Interviewer: The binder covers a patch of strands, an arginine-rich loop and part of a helix on a fluoroacetyl-CoA-specific thioesterase-like domain-containing protein from Actinomycetota.

The target is: MSIETGVTATLARTVGDEHCTTRGQYDIFSTPNLVLLIEEAAIEALAPHLAADQDSVGSRVDVSHVAPTLKGQQVTAVATVTGVDRRRVTFEVEISDDVEVIGRATHERFVVDVPKLEARLAEKREGLT

The starting minibinder is: SVMLALKDLAERNIKVLEIAREKGLSLEEFEKLLDEAIGDFVAKNISQLSEISSQPIYDKLSKWAVKAYKEGDEGAEEKLKEFVESV

Modelled complex:
Amino acid sequence: MSIETGVTATLARTVGDEHCTTRGQYDIFSTPNLVLLIEEAAIEALAPHLAADQDSVGSRVDVSHVAPTLKGQQVTAVATVTGVDRRRVTFEVEISDDVEVIGRATHERFVVDVPKLEARLAEKREGLT
Amino acid sequence: SVMLALKDLAERNIKVLEIAREKGLSLEEFEKLLDEAIGDFVAKNISQLSEISSQPIYDKLSKWAVKAYKEGDEGAEEKLKEFVESV
């Protein structure tokens, strides 16, 4: 992996029905979908810097959802790598809609080797039977 | 437990130091070997990563290993061994 601090990605999304919760007469962008957008932006920032057999898993998200967003608006997340410690990558993410900043987060991901992750998951799958 | 996982990580770092010294690895080769060992640890402990990474000692273990190899810092290696003994 070749991740450095300052690596960044921007991810934009139009808020649809599947992203909302209903409050009174309004459908608004939900906090769980804000968290999903945060994770997806961080994944997009990492992707160009990972080997073909590497991926990442999230371990922490700390988010403040500070303003509501209406269905039909656009949300934009900007994820920036702020720390790298071996396989651990830390991000700061700022999220805005068309009008204002709607959230800020820190996020932590671990870079994993896919074959090793698959071996671990296969062990867990066997335990289900 | 989280502390047993951290002990395992420290033991992996010590083993990498031993192998690297025995084989006379370059710093680049040492770093690759260390990265492989940490990758194995991460996969093994996937269900506890949040708790493990929240421990202050986590950040120090690999830094001590690098300092021991890159700078010949005997104190850094001793800190790794002391941690293993303390758990």

How are its mutants judged?

Designer: Each is built on, and compared with, the best design so far, the incumbent. All structures and outcomes are computed predictions, plausible but never measured.

Interviewer: First come E36→W and I38→Y in the binder's second helix. E36 grazes target K116, and I38 rests against target R86 and R87. What happens?

Designer: The mutant underperforms in silico. W36 adds packing and a backbone hydrogen bond with K116, and Y38 keeps both arginines, but binder E31 loses its salt bridge to R86, which may outweigh the gains.

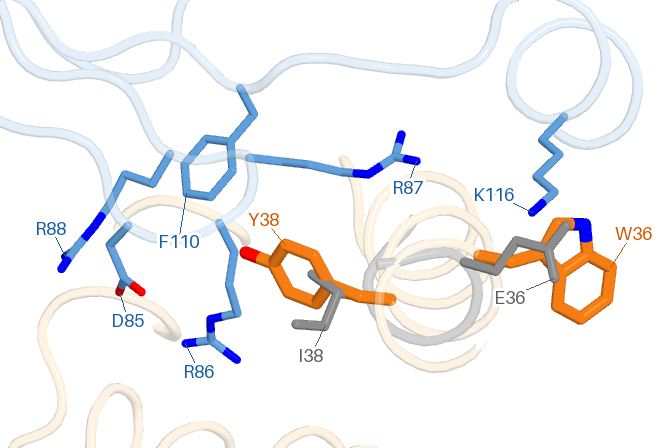
I38→Y and E36→W near target R86, R87 and K116, with old side chains gray, new ones orange and target residues blue. Only one of the repeated predictions is pictured each time, with dashes for its possible hydrogen bonds; the text follows the consensus of the predictions, so the two can differ.

Interviewer: And D35→W? D35 has a salt bridge and a backbone hydrogen bond to target R87.

Designer: It is predicted to impair binding. Tryptophan spreads over target M1, R86, R87 and V111, but that apparently cannot replace the salt bridges lost here and at binder E31.

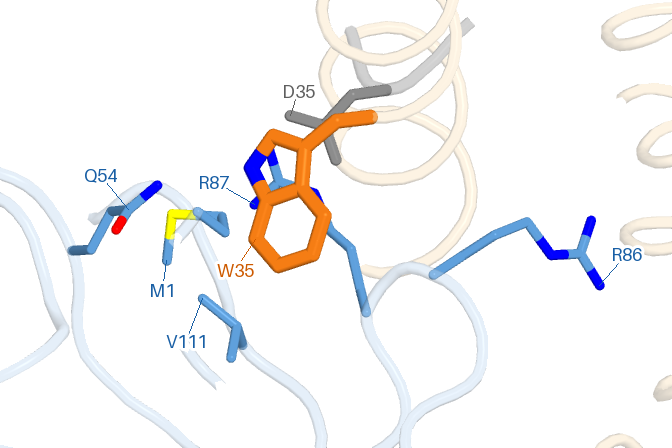
D35→W with target M1, R86, R87 and V111.

Interviewer: What about A43→V, where alanine touches K116 on the target's helix?

Designer: This outperforms the start in silico and becomes the incumbent. Valine also reaches target L117 and R120, probably filling space that alanine leaves empty.

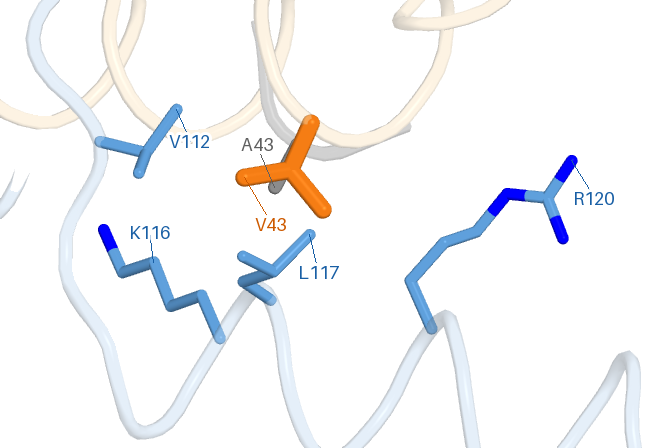
A43→V with target K116, L117 and R120.

Interviewer: V43→N replaces that valine, and Y58→F changes a fourth-helix residue lying against target R88. The result?

Designer: The pair underperforms in silico. N43 hydrogen-bonds to the target's L117 backbone but gives up packing against L117 and R120, while F58 contacts target R88 and F110. Lost nonpolar contact at 43 is plausibly the cost, though neither mutation is isolated.

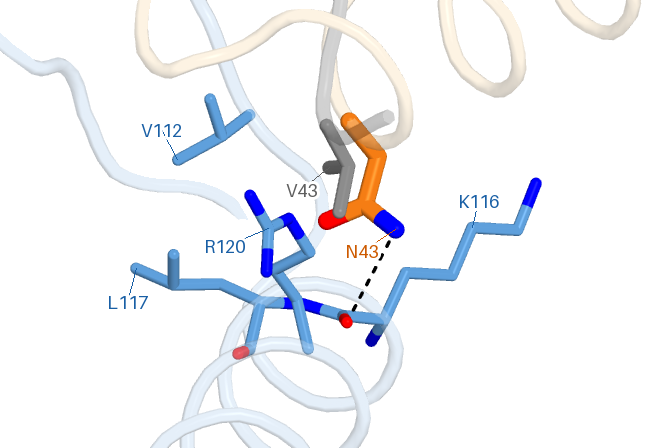
V43→N with target K116, L117 and R120.

Interviewer: How does E31→Y fare, at the glutamate paired with target R86?

Designer: It is predicted to impair binding severely. Tyrosine finds no stable contact, and binder D35 loses its backbone bond to target R87, suggesting that the acid anchors this stretch of helix.

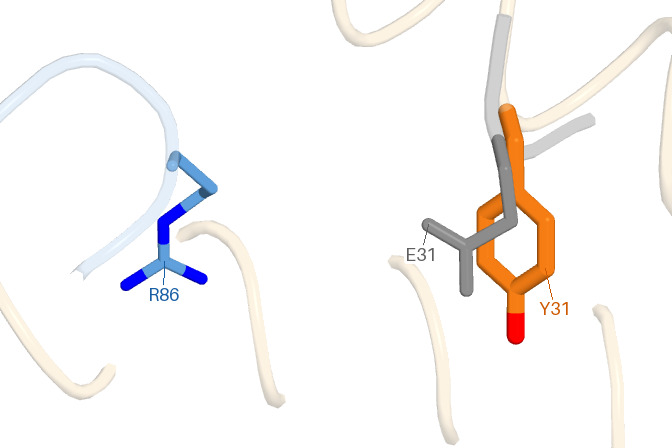
E31→Y beside target R86.

Interviewer: Next are D35→Q and D59→N. D35 pairs with target R87, and D59, in the fourth helix, pairs with target R88 close to target D85.

Designer: This mutant underperforms badly in silico. Its placement is too uncertain to read contacts from, but removing two charge pairs together may be responsible.

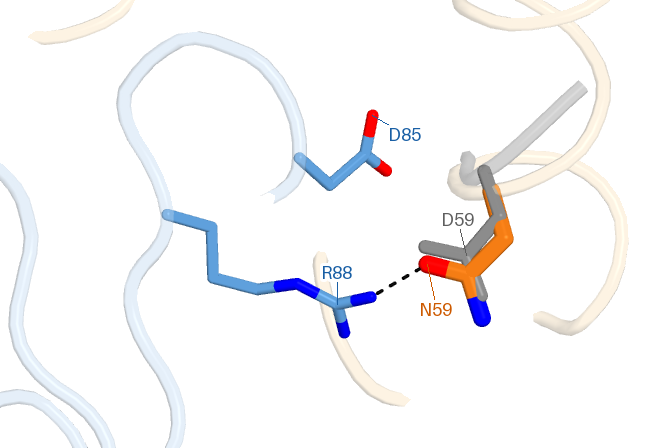
D59→N with target D85 and R88.

Interviewer: What of I38→T, where isoleucine leans on target R86 and R87?

Designer: The prediction is impaired binding. Threonine still touches both, but binder E31's salt bridge and D35's backbone bond disappear. Isoleucine may hold the arginines in position for those partners.

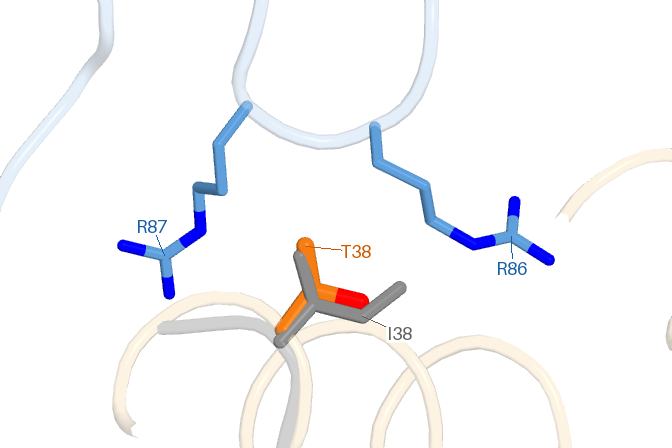
I38→T with target R86 and R87.

Interviewer: And I38→D at that same spot, with Y58→R at the tyrosine against target R88?

Designer: In silico, it underperforms by a wide margin. D38 forms salt bridges with target R86 and R87, but binder E31 loses its own, and R58 puts positive charge near R86. Repulsion and lost packing could both contribute.

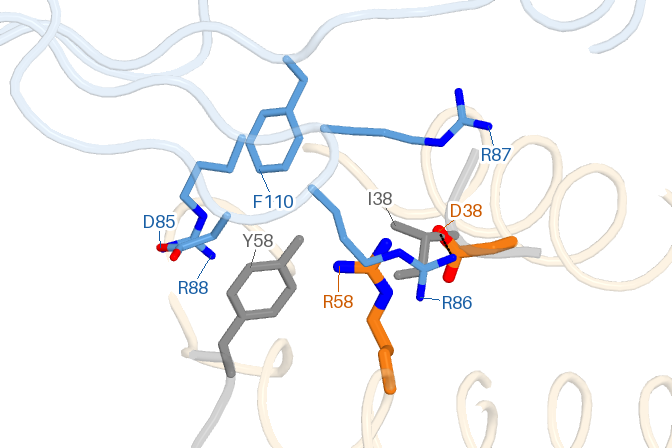
I38→D and Y58→R with target R86, R87 and R88.

Interviewer: In the third helix, S50 touches target S59 and hydrogen-bonds to target R60. What does S50→G do?

Designer: Predicted binding is essentially unchanged, so the incumbent stays. Glycine only skims those strands, implying that serine's contacts add little.

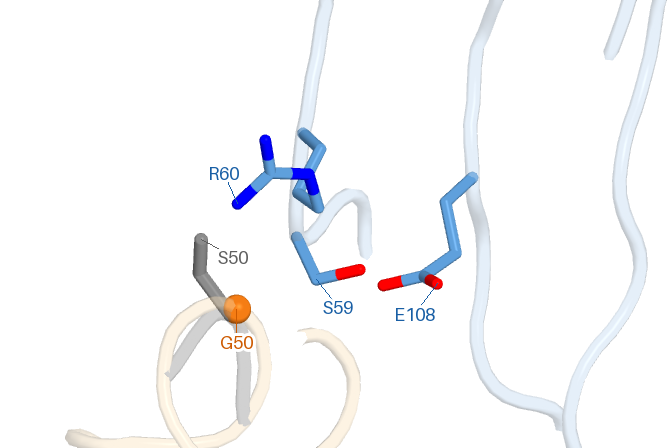
S50→G with target S59, R60 and E108.

Interviewer: D59→R reverses the charge beside target D85 and R88. Does that matter?

Designer: It roughly ties the incumbent in silico and is not kept. Arginine hardly reaches either residue, so losing the attraction to R88 may cancel the relief from D85's repulsion.

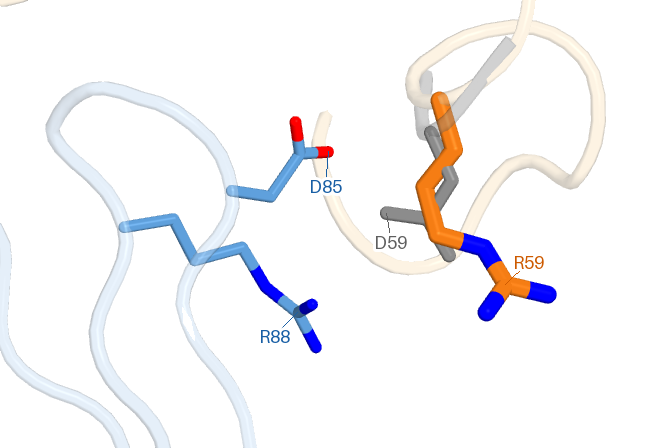
D59→R with target D85 and R88.

Interviewer: And D59→S, replacing the same aspartate?

Designer: That is predicted to improve binding and is carried forward. Serine hydrogen-bonds to both target D85 and R88. A small neutral hydroxyl probably suits a spot flanked by opposite charges.

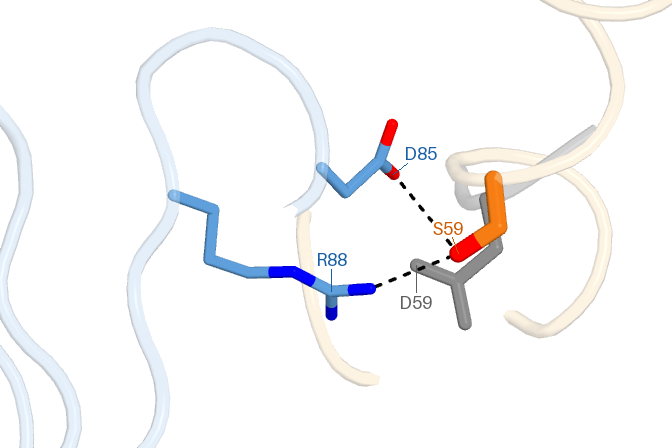
D59→S with target D85 and R88.

Interviewer: D40 lies against target K116 and forms a salt bridge with it. What about D40→V?

Designer: It underperforms the new incumbent in silico. Valine retains the packing without the salt bridge, so the charge seems to be what counts.

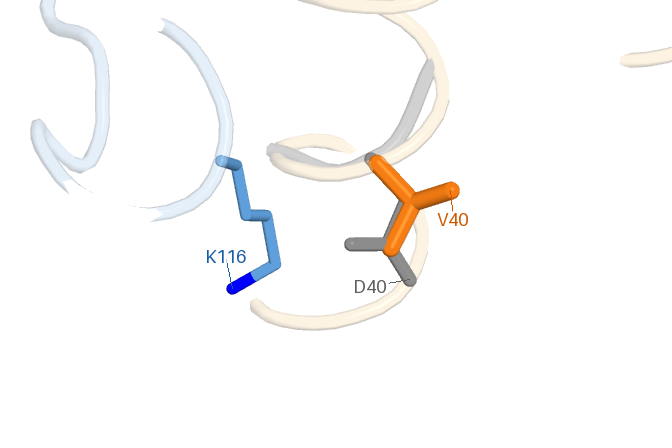
D40→V beside target K116.

Interviewer: Now G39→D with L49→Y. G39 just brushes target R87, while L49 sits against target F110.

Designer: Together they are predicted to impair binding greatly. The binder shifts, with D39 pairing with target R86 and R87, and Y49 hydrogen-bonding to target D85. Binder E31 loses its salt bridge, and D35 trades R87 for R86. The new contacts may pull the binder out of a better arrangement.

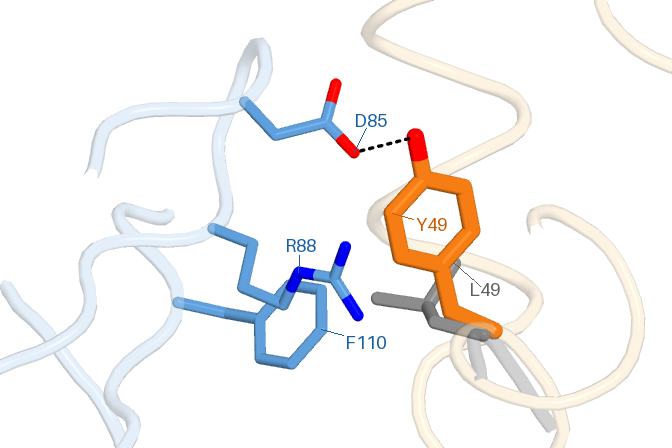
L49→Y with target D85, R88 and F110, the old binder overlaid on the new pose.

Interviewer: What if S50→G returns alongside E31→D? Here S50 touches target S59, and E31 pairs with target R86.

Designer: This mutant outperforms in silico and takes over as incumbent. D31 keeps the salt bridge and adds a backbone hydrogen bond to R86, while G50 makes little contact. Since S50→G alone is neutral in an earlier incumbent, the shorter acid is the likelier cause, though it is never tested alone.

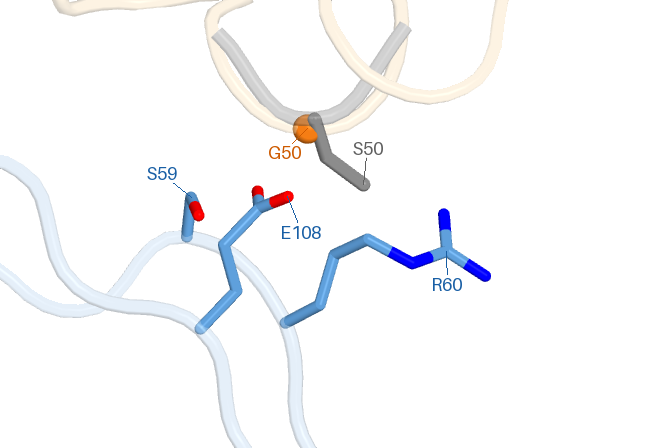
S50→G with target S59, R60 and E108.

Interviewer: Then V42→L and S59→N? V42 contacts target F110, and the binder's S59 now only grazes target D85 and R88.

Designer: They are predicted to impair binding. L42 adds contact with target R87, and N59 hydrogen-bonds to R88, but binder I38 loses R87. Perhaps the larger leucine crowds it out, but the contacts don't settle this.

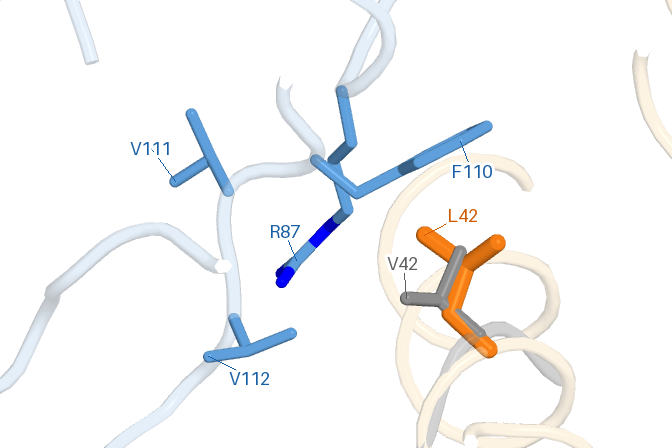
V42→L with target R87 and F110.

Interviewer: How about I46→A with L49→Q? I46, in a binder loop, covers target V57, and L49 meets target F110.

Designer: The mutant underperforms heavily in silico. A46 has no lasting contact, and Q49 sets a polar amide against F110. Both plausibly weaken the hydrophobic part of the interface.

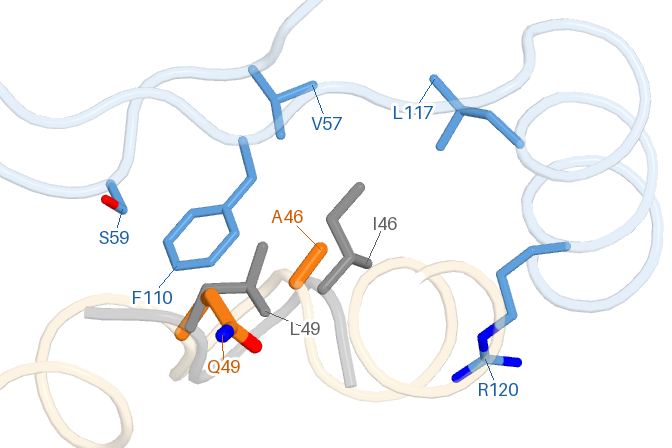
I46→A and L49→Q with target V57 and F110.

Interviewer: And D31→P with I46→V, at the residues holding target R86 and V57, respectively?

Designer: A large impairment of binding is predicted. P31 lets go of the target, binder L34 loses its packing against R86, and V46 scarcely reaches V57. Proline may also distort the helix, but the blame cannot be apportioned.

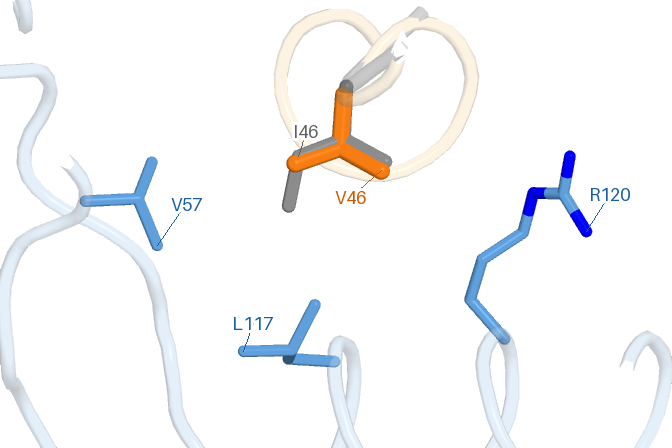
I46→V with target V57 and L117.

Interviewer: What about V42→E and Y58→Q, where valine rests on target F110 and tyrosine on target R88?

Designer: That mutant strongly underperforms in silico. E42 lies against target R87 and F110, and Q58 hydrogen-bonds to R88, while binder S53 loses its backbone bond to R88. A charge against F110's ring and the missing tyrosine packing could each be costly.

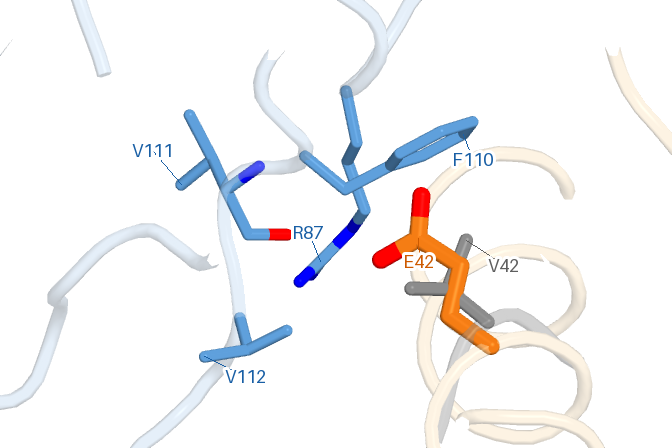
V42→E with target R87 and F110.

Interviewer: And D40→P, at the aspartate paired with target K116?

Designer: It is predicted to impair binding sharply. Like valine, proline touches K116 without a salt bridge. Its heavier penalty may reflect strain within the helix.

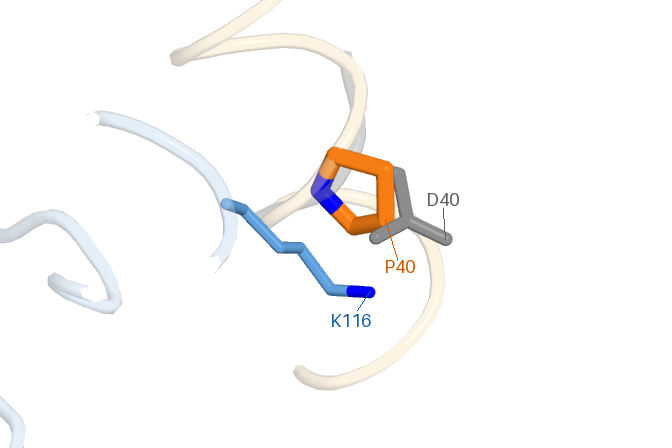
D40→P beside target K116.

Interviewer: Which design is best overall?

Designer: The one carrying E31→D, A43→V, S50→G and D59→S. It far outperforms the start in silico, with a confidently predicted interface.

Its sequence is: SVMLALKDLAERNIKVLEIAREKGLSLEEFDKLLDEAIGDFVVKNISQLGEISSQPIYSKLSKWAVKAYKEGDEGAEEKLKEFVESV

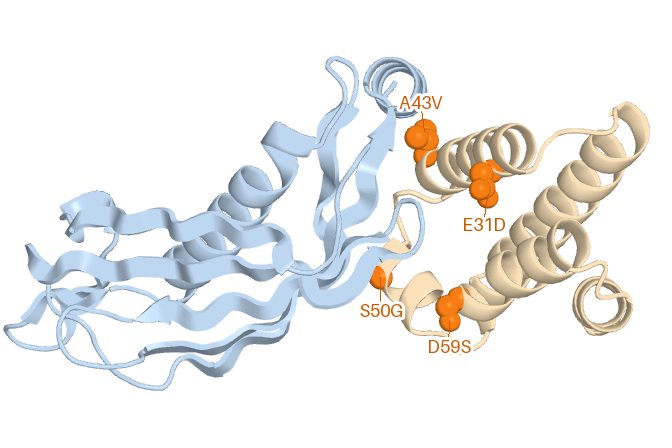
The final complex, with the target pale blue, the binder pale orange and side chains that differ from the start as orange spheres.

Interviewer: So what does this target want from a binder?

Designer: The predictions favor acids facing its basic residues: binder D31 with target R86, D35 with R87, and D40 with K116. They also favor nonpolar side chains of fitting size: binder I38 against the loop arginines, V42 and L49 on target F110, I46 on target V57, and V43 against target V112, K116 and R120. Binder L34 on target R86, S53 bonding to target R88 and E108, and Y58 on R88 complete the interface, though none is mutated alone.

Serine is the favored choice tried at binder position 59, and position 50 seems to need no side chain. The predictions argue against proline in the second helix, polar or smaller residues in the nonpolar patch, and new contacts that come at the price of the salt bridges at 31, 35 and 40.